Side-chain swaps in a nanobody against RNA polymerase subunit Rpo5

The target is DNA-directed RNA polymerase subunit Rpo5 from Candidatus Parvarchaeota, or possibly one domain of it: MDIDIFANRLSPKYKILDSNEADSILLRFKCSRSNLPKIRMADPAVIALKANEGDILEITRASKTAGEAVYYRVVIR

The starting nanobody, numbered sequentially along its chain: QVQLVESGGGSVQAGGSLRLSCAASGVTSDDYNLGWFRQAPGKQREFVAAIESQFGRTYYADSVKGRFTITRDNAKNTMYLQMDSLKPEDTAVYYCNAEIFLYGGEDEDYWGQGTQVTVSS

The predicted pose of the binder on its target:
């Protein structure tokens, strides 16, 4: 059994979307960055990821209802 | 505090319909799933349906697809489960659930008290 066998199940995975991915998500869900929930530059996850203002983060975690819960936030100052 | 209040349970003949409601209050996260689980006597609690907060994507157990529809009224922070073409095997206590996703912390689960659905043949 690997040391981190449950890491993905117990903590979220953060991913900074590239330009194409961000555009696709905004188009697919017919929204703008201003419509997304926010996460601040001071947040420990933003700092650890070295994300910049305006980046869209894809946040994935295990869900007993959906299998995986995928949520999006935009980085703000 | 998160509170979930179910209503709409009752008794119905096979082939009939019921609509369950769950009013949610006290949810402070933007990222959560609202859903329904059910438990028949002597069985494990099983997933029925869920709806996500951000984009309203819906999820259904295979056993209820095509018969049950979950919706959400954002203004009232209430979700609904429309149950059509009910079968005796749908008989169970139905529980409203909030699965709340927190950043930098543990995810949380909240449950309602349950509402009985009985489908007679």
């Amino acid at each position: 059994m690997d040391i981190d066998i449950f890491a993905n199940r117990l903590s979220p995975k953060y991913k900074i979307l590239d330009s194409n991915e961000a555009d696709s998500i905004l188009l697919r869900f017919k929204c703008s960055r201003s419509n997304l929930p926010k996460i601040r530059m001071a947040d420990p996850a933003v700092i650890a990821l070295k994300a910049n203002e305006g980046d869209i983060l894809e946040i994935t975690r295990a869900s007993k209802t959906a299998g995986e819960a995928v949520y999006y936030r935009v980085v703000i100052r | 505090q998160v509170q979930l209040v179910e209503s709409g349970g009752g008794s119905v003949q096979a082939g009939g319909s019921l609509r369950l409601s769950c009013a949610a209050s006290g949810v402070t996260s933007d990222d959560y799933n609202l859903g329904w689980f059910r438990q028949a006597p002597g069985k494990q609690r099983e997933f029925v349906a869920a709806i996500e907060s951000q984009f309203g994507r819906t999820y259904y157990a295979d056993s209820v697809k095509g018969r049950f529809t979950i919706t959400r009224d954002n203004a009232k922070n209430t979700m609904y489960l429309q149950m059509d073409s009910l079968k005796p095997e749908d008989t169970a206590v139905y529980y409203c659930n909030a699965e709340i996703f927190l950043y930098g912390g543990e995810d949380e689960d909240y449950w309602g008290q349950g509402t009985q659905v009985t489908v007679s043949s």

All structures and binding changes here are computed predictions, not measurements.

Design 1. The starting nanobody is the first reference, the best design so far against which swaps are judged. Q54->W and F55->M alter neighboring positions in its CDR2 loop. The reference has no reliable docked arrangement, so the old residues have no assignable contacts. Predicted binding is reduced. The variant cannot be placed with confidence either, leaving no structural explanation, and both swaps are dropped.

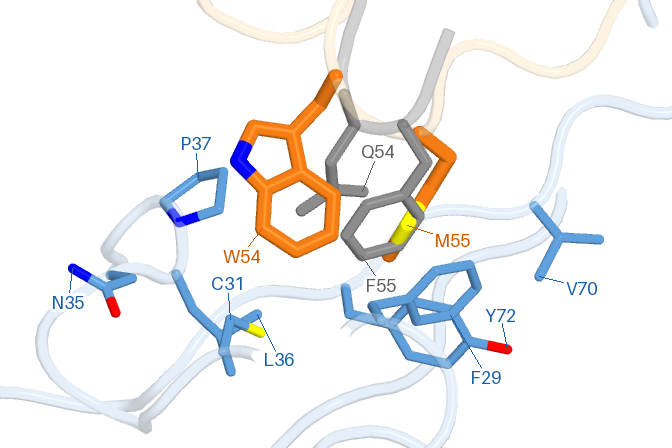
Q54->W and F55->M near target F29, L36, P37 and Y72, with old side chains in gray, new ones in orange and target residues in blue. Here and below, any dashes link polar atoms that lie close in one sampled model; the text follows the consensus of the predictions, so the two can differ.

Design 2. D31->A removes a negative charge from CDR1, and N97->Y puts an aromatic ring at the base of CDR3. What the old residues touch is again unknown. Predicted binding is essentially unchanged. The placement on the target remains uncertain, and the starting sequence stays the reference.

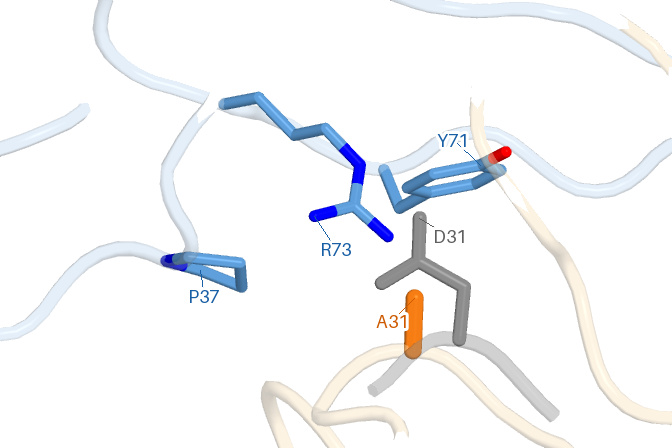
D31->A with target P37, Y71 and R73.

Design 3. F55->W enlarges the CDR2 ring, while E99->Y trades an acid in CDR3 for an aromatic residue. Neither old side chain has known partners. This design is predicted to bind worse. With no trustworthy model of the complex, the loss cannot be traced to either swap, and neither is kept.

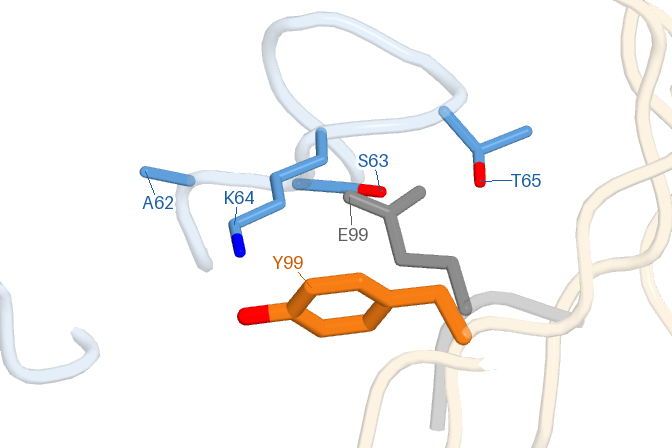
E99->Y with target A62, S63, K64 and T65.

Design 4. D31->W brings a large ring into CDR1, and L102->E adds an acid to CDR3, both at positions with no established contacts. Predicted binding is improved, and a credible pose emerges. W31 lies against target I59, T60, R61, A69 and Y71, while the backbone of E102 hydrogen-bonds to target R61. Tryptophan's broad face plausibly suits this largely nonpolar patch of strands, although the two swaps are not tested apart. This design becomes the reference.

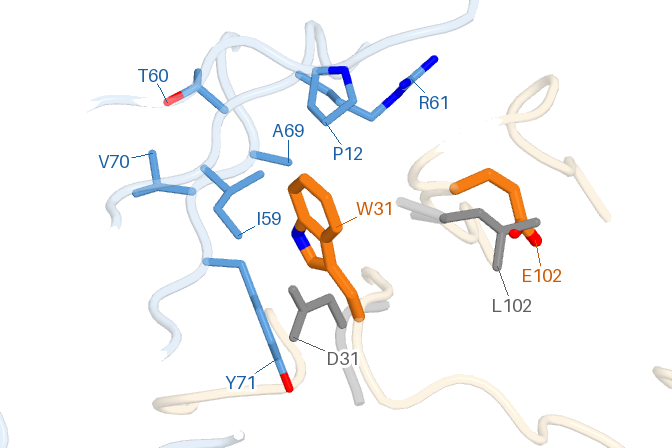
D31->W and L102->E with target I59, T60, R61, A69 and Y71.

Design 5. The swaps are Q54->K in CDR2 and D107->T in CDR3. Q54 rests on target Y71 and Y72 and hydrogen-bonds to the Y72 backbone, and D107 forms a salt bridge with target R61. The pair is predicted to boost binding. K54 hydrogen-bonds to the backbone of target N35 and lies along P37 and Y71, whereas T107 only grazes target R61 and A62. The binder's F55 also shifts from target C31 onto L36, P37 and Y71. Better seating of CDR2 may outweigh the lost salt bridge. Both swaps carry forward.

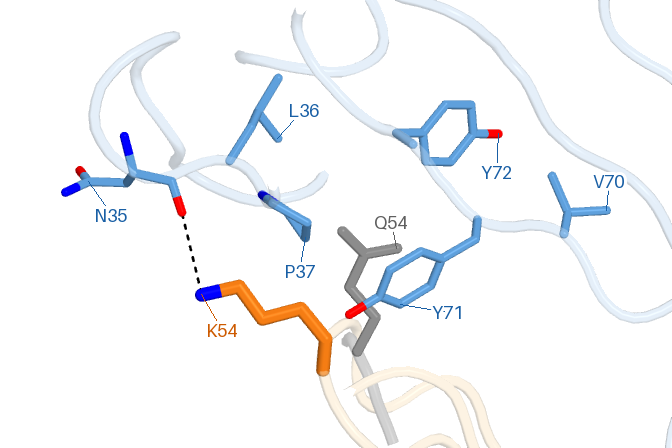
Q54->K with target N35, P37, Y71 and Y72.

Design 6. D30->V in CDR1 is paired with Y103->L in CDR3. D30 packs against target Y71, hydrogen-bonds to it through both backbone and side chain, and forms a salt bridge with target R73. Y103 only brushes target Y14, I39, D43, I59 and R73. Predicted binding is sharply reduced, and the pose becomes unreliable. Valine cannot supply the polar side-chain bonds of aspartate, a likely cost, though the leucine may contribute too. The reference stands.

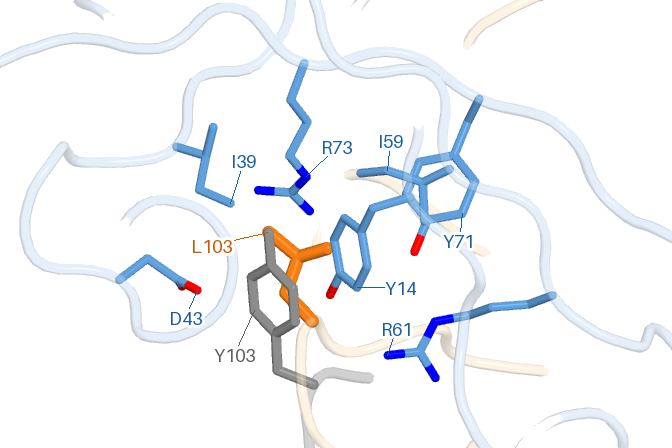
Y103->L with target Y14, I39, D43, I59 and R73.

Design 7. D30->Q makes the residue that holds target Y71 and R73 longer and neutral. F55->Y adds a hydroxyl to a ring nestled among target F29, L36, P37, Y71 and Y72. The design is predicted to bind far worse and has no dependable pose. Glutamine cannot form the salt bridge, and a hydroxyl may be unwelcome in such a hydrophobic site, so either swap could be responsible. Both are discarded.

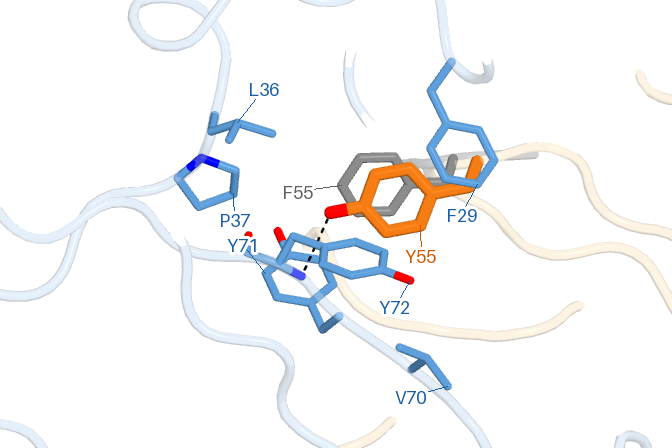
F55->Y with target F29, L36, P37, Y71 and Y72.

Design 8. W31->D and K54->Q restore two starting residues. In the reference, W31 covers target I59, R61, A69 and Y71, and K54 reaches the target's N35 backbone, P37 and Y71. Predicted binding is greatly reduced. D31 touches Y71 and gains a salt bridge with target R73 but leaves the rest of the patch, while Q54 returns to target Y71 and Y72. The binder's F55 slips off P37 and Y71. An added charge pair apparently cannot replace this much packing, and W31 and K54 stay.

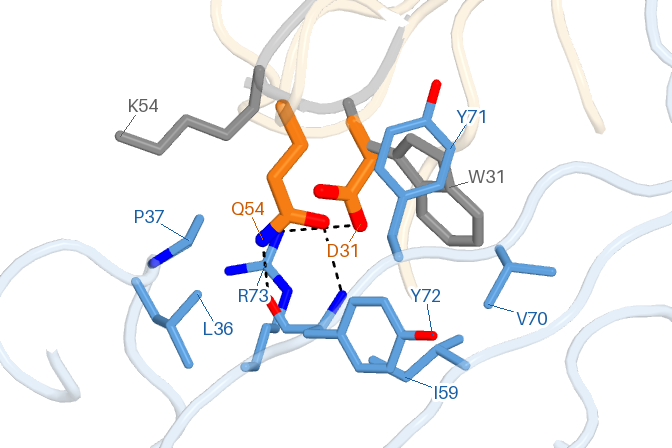
W31->D and K54->Q with target P37, I59, Y71, Y72 and R73.

Design 9. N33->H is a single swap in CDR1, where the asparagine hydrogen-bonds to target T65. It is predicted to boost binding. H33 keeps that bond and also packs against target A69. Elsewhere, the binder's E52 gains contact with target Y71, while its R57 lets go of target F29 and V70. Histidine probably helps by filling more space without giving up a polar partner for the threonine. This is the new reference.

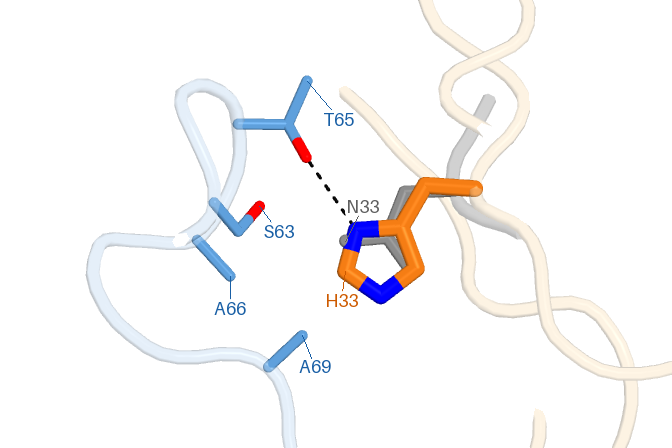
N33->H with target S63, T65, A66 and A69.

Design 10. Y103->F removes just a hydroxyl from CDR3. In the current reference, the tyrosine lies against target I39 and R73 and hydrogen-bonds to R73. The design is predicted to bind worse. F103 shifts onto target I59 and Y71 and makes a backbone hydrogen bond to target Y14, and it still touches R73 but no longer bonds to it. The position seems to benefit from a polar tip, so the swap is not adopted.

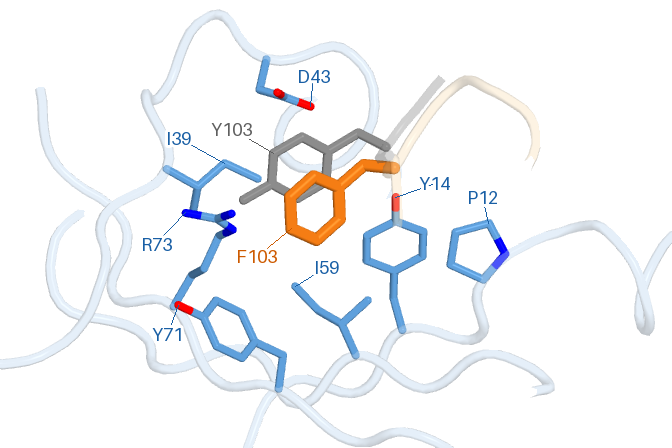
Y103->F with target Y14, I39, I59, Y71 and R73.

Design 11. F101->R replaces a CDR3 ring that sits on target R61, S63 and A69. Predicted binding is reduced by a wide margin, and the variant cannot be docked reliably. Arginine would give up the flat hydrophobic face and bring a positive charge next to target R61, both plausible reasons for the loss. F101 is retained.

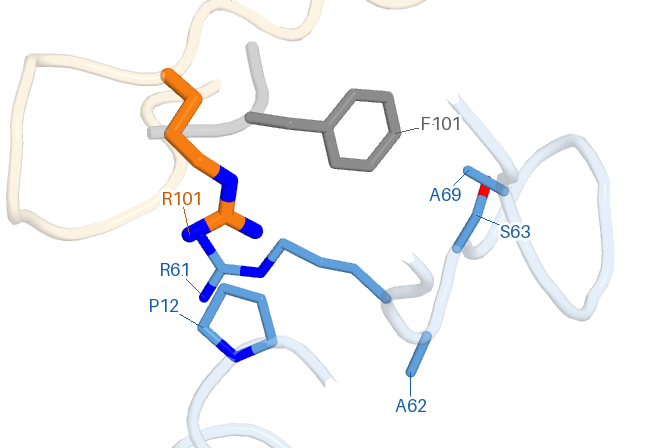
F101->R, overlaid on the reference's pose, with target R61, S63 and A69.

Design 12. F55->Y now comes with Y59->H, also in CDR2. F55 occupies the site formed by target F29, L36, P37, Y71 and Y72, and Y59 rests on target A66. Together they are predicted to diminish binding greatly. H59 still touches A66. Y55 hydrogen-bonds to the Y72 backbone but loses L36 and P37, and the binder's W31 and E52 also lose some packing. Satisfying the hydroxyl may pull the ring out of place, although a cost from histidine cannot be excluded. The reference is unchanged.

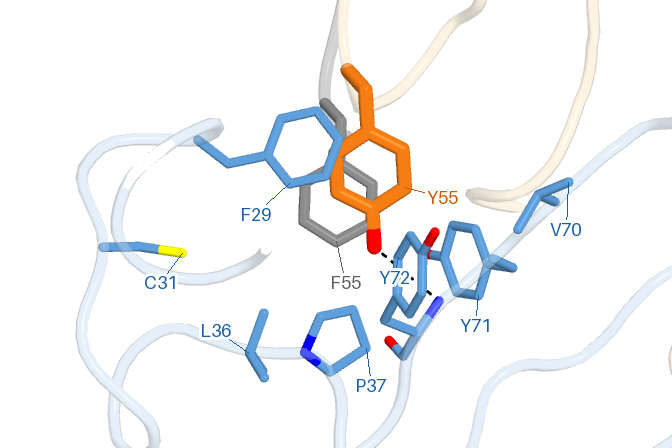
F55->Y with target F29, L36, P37, Y71 and Y72.

Design 13. R57->Q in CDR2 accompanies Y103->R in CDR3. R57 sits close to the like-charged target R28, while Y103 contacts target I39 and R73. This design is predicted to bind better. Q57 hydrogen-bonds to R28 and packs against target F29. R103 forms a salt bridge with target D43 and hydrogen-bonds to the backbone of target K38, despite lying near the positive R73. The binder's E106 backbone and T107 also gain hydrogen bonds to target R61. Relieving a repulsion and adding a charge pair could each help, and both swaps enter the reference.

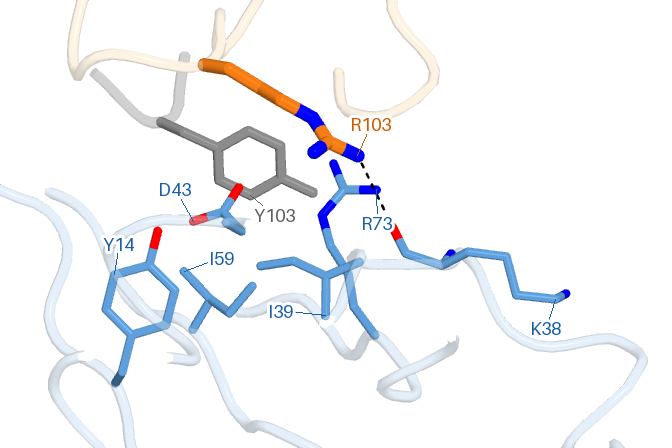
Y103->R with target K38, I39, D43 and R73.

Design 14. F55->K puts a charged chain in place of the ring amid target F29, L36, P37, Y71 and Y72, and Y59->H shrinks the residue on target A66. Predicted binding is strongly reduced, with no convincing pose. Burying lysine among hydrophobic residues would be costly, but this design shares H59 with design 12, so the cause remains ambiguous. Neither swap is kept.

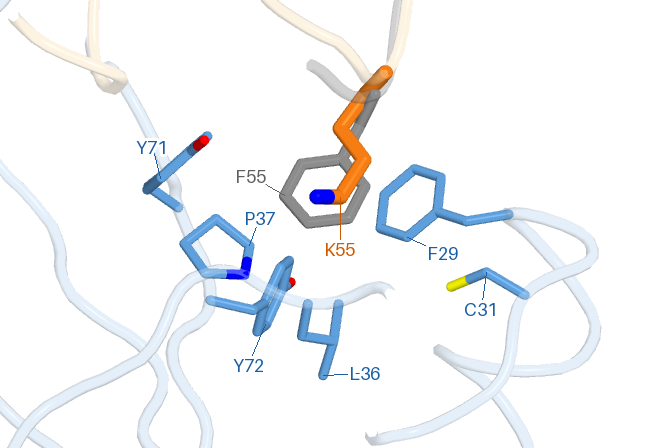
F55->K with target F29, L36, P37, Y71 and Y72.

Design 15. Y59->D exchanges the ring on target A66 for a small acid. E102->K reverses the charge of a residue whose backbone bonds to target R61. The pair is predicted to diminish binding severely, and the nanobody's placement becomes uncertain. Aspartate offers little to an alanine, and lysine could be repelled by R61, but these effects cannot be separated. The reference holds.

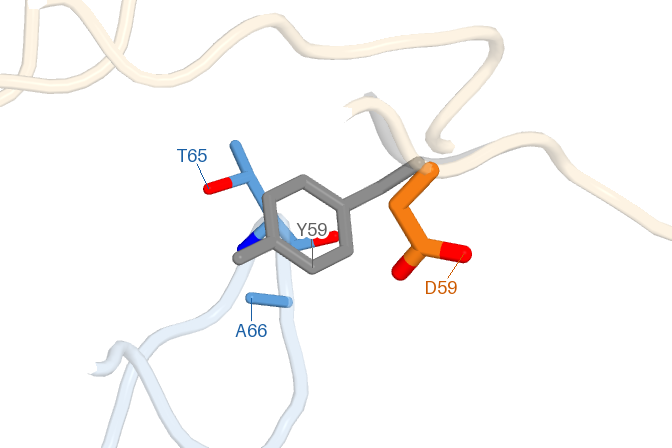
Y59->D, overlaid on the reference's pose, with target T65 and A66.

Design 16. E102->Y on its own replaces the CDR3 acid with a neutral ring, at a position that meets target R61 through its backbone. Predicted binding is about the same. Y102 preserves that hydrogen bond, and the binder's D109 picks up contact with target K64. A main-chain bond can survive a change of side chain, which suggests that the negative charge is dispensable here. With no clear gain, E102 stays.

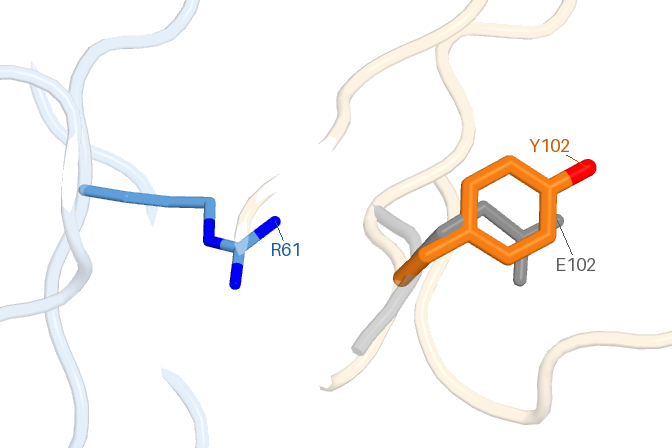
E102->Y with target R61.

Design 17. E99->P alters a CDR3 glutamate that hydrogen-bonds to the side chains of target S63 and T65 and to the backbone of K64 and T65. The variant is predicted to bind much worse and lacks a reliable pose. Proline has no carboxylate to hold this target loop, and its rigid ring may also distort CDR3. The glutamate remains.

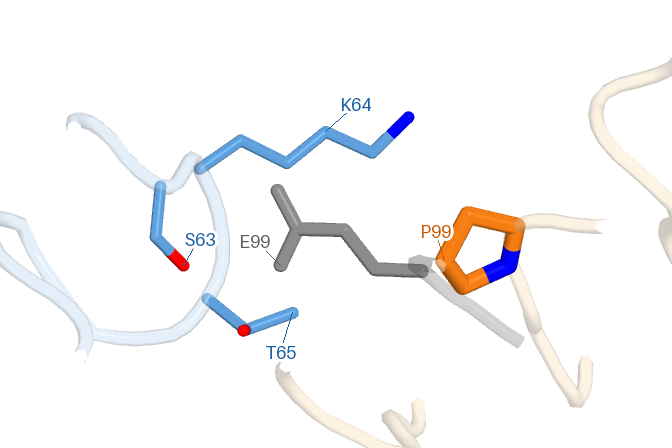
E99->P, overlaid on the reference's pose, with target S63, K64 and T65.

Design 18. R103->G removes the side chain that reaches target D43 and the K38 backbone. Predicted binding is drastically reduced. G103 makes only a glancing contact with target R61, and hydrogen bonds from the binder's D30 to target Y71 and from its T107 to R61 are lost too. The arginine probably anchors CDR3, while glycine's flexibility may loosen the loop further. R103 is kept.

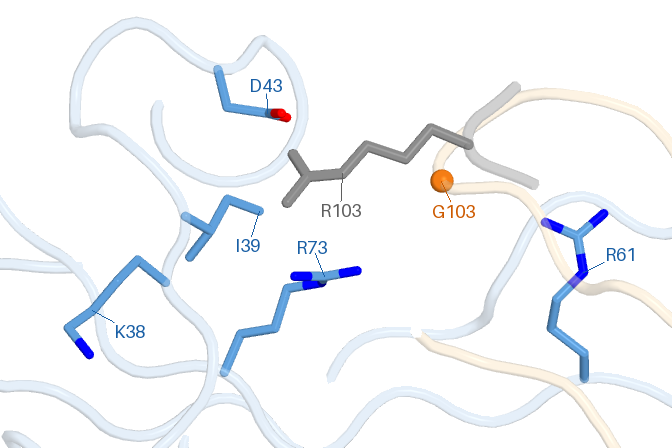
R103->G with target K38, D43, R61 and R73.

Design 19. D30->E and K54->R both preserve charge while lengthening the side chain. D30 engages target Y71 and R73, and K54 contacts the target's N35 backbone, P37 and Y71. The design is predicted to bind far worse. E30 loses both partners and merely skims P37, while R54 keeps the N35 bond but loses its packing. These sites appear to need the right length and shape as well as charge, and both swaps are dropped.

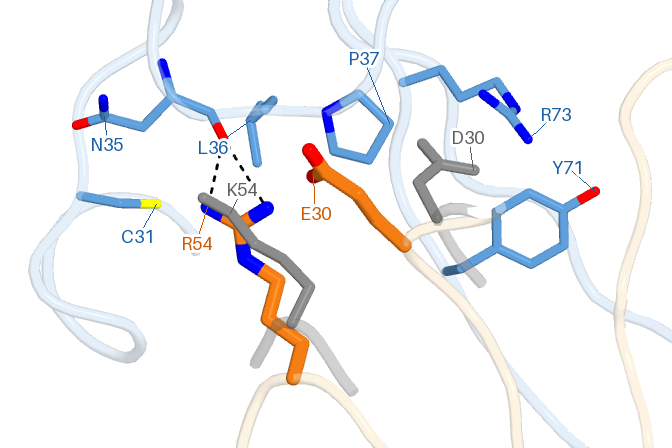
K54->R and D30->E with target N35, P37, Y71 and R73.

The best overall is design 13, which carries D31->W, N33->H, Q54->K, R57->Q, L102->E, Y103->R and D107->T. It is predicted to bind far better than the starting nanobody, with a confidently modelled interface.

Its sequence is: QVQLVESGGGSVQAGGSLRLSCAASGVTSDWYHLGWFRQAPGKQREFVAAIESKFGQTYYADSVKGRFTITRDNAKNTMYLQMDSLKPEDTAVYYCNAEIFERGGETEDYWGQGTQVTVSS

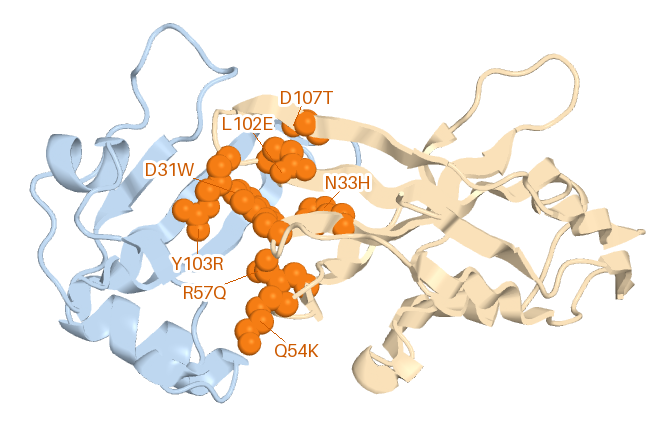
The whole final complex, with the target in pale blue, the nanobody in pale orange and side chains that differ from the start as orange spheres.

The predictions favor a binder that covers this target's nonpolar patches with aromatic rings: W31 on target I59, A69 and Y71, F101 on target R61, S63 and A69, and F55 among target F29, L36, P37, Y71 and Y72. Every design that replaces F55 or Y59 is predicted to bind worse, though each also carries a second swap.

Around these rings, the models favor well-fitted polar residues. A short acid at binder position 30 meets target Y71 and R73, while K54 reaches the target's N35 backbone. H33 and E99 hold the target loop around T65, with framework F37, F47 and W111 packing alongside. Neutral Q57 suits target R28, and position 103 does best with a long, polar side chain, such as arginine reaching target D43. Position 102 binds through its backbone and accepts either glutamate or tyrosine.

The predictions argue against a positive charge at binder position 101, proline at 99 and glycine at 103. They also advise caution with seemingly conservative swaps at 30, 54, 55 and 103, where a little extra length or a hydroxyl added or removed accompanies weaker predicted binding.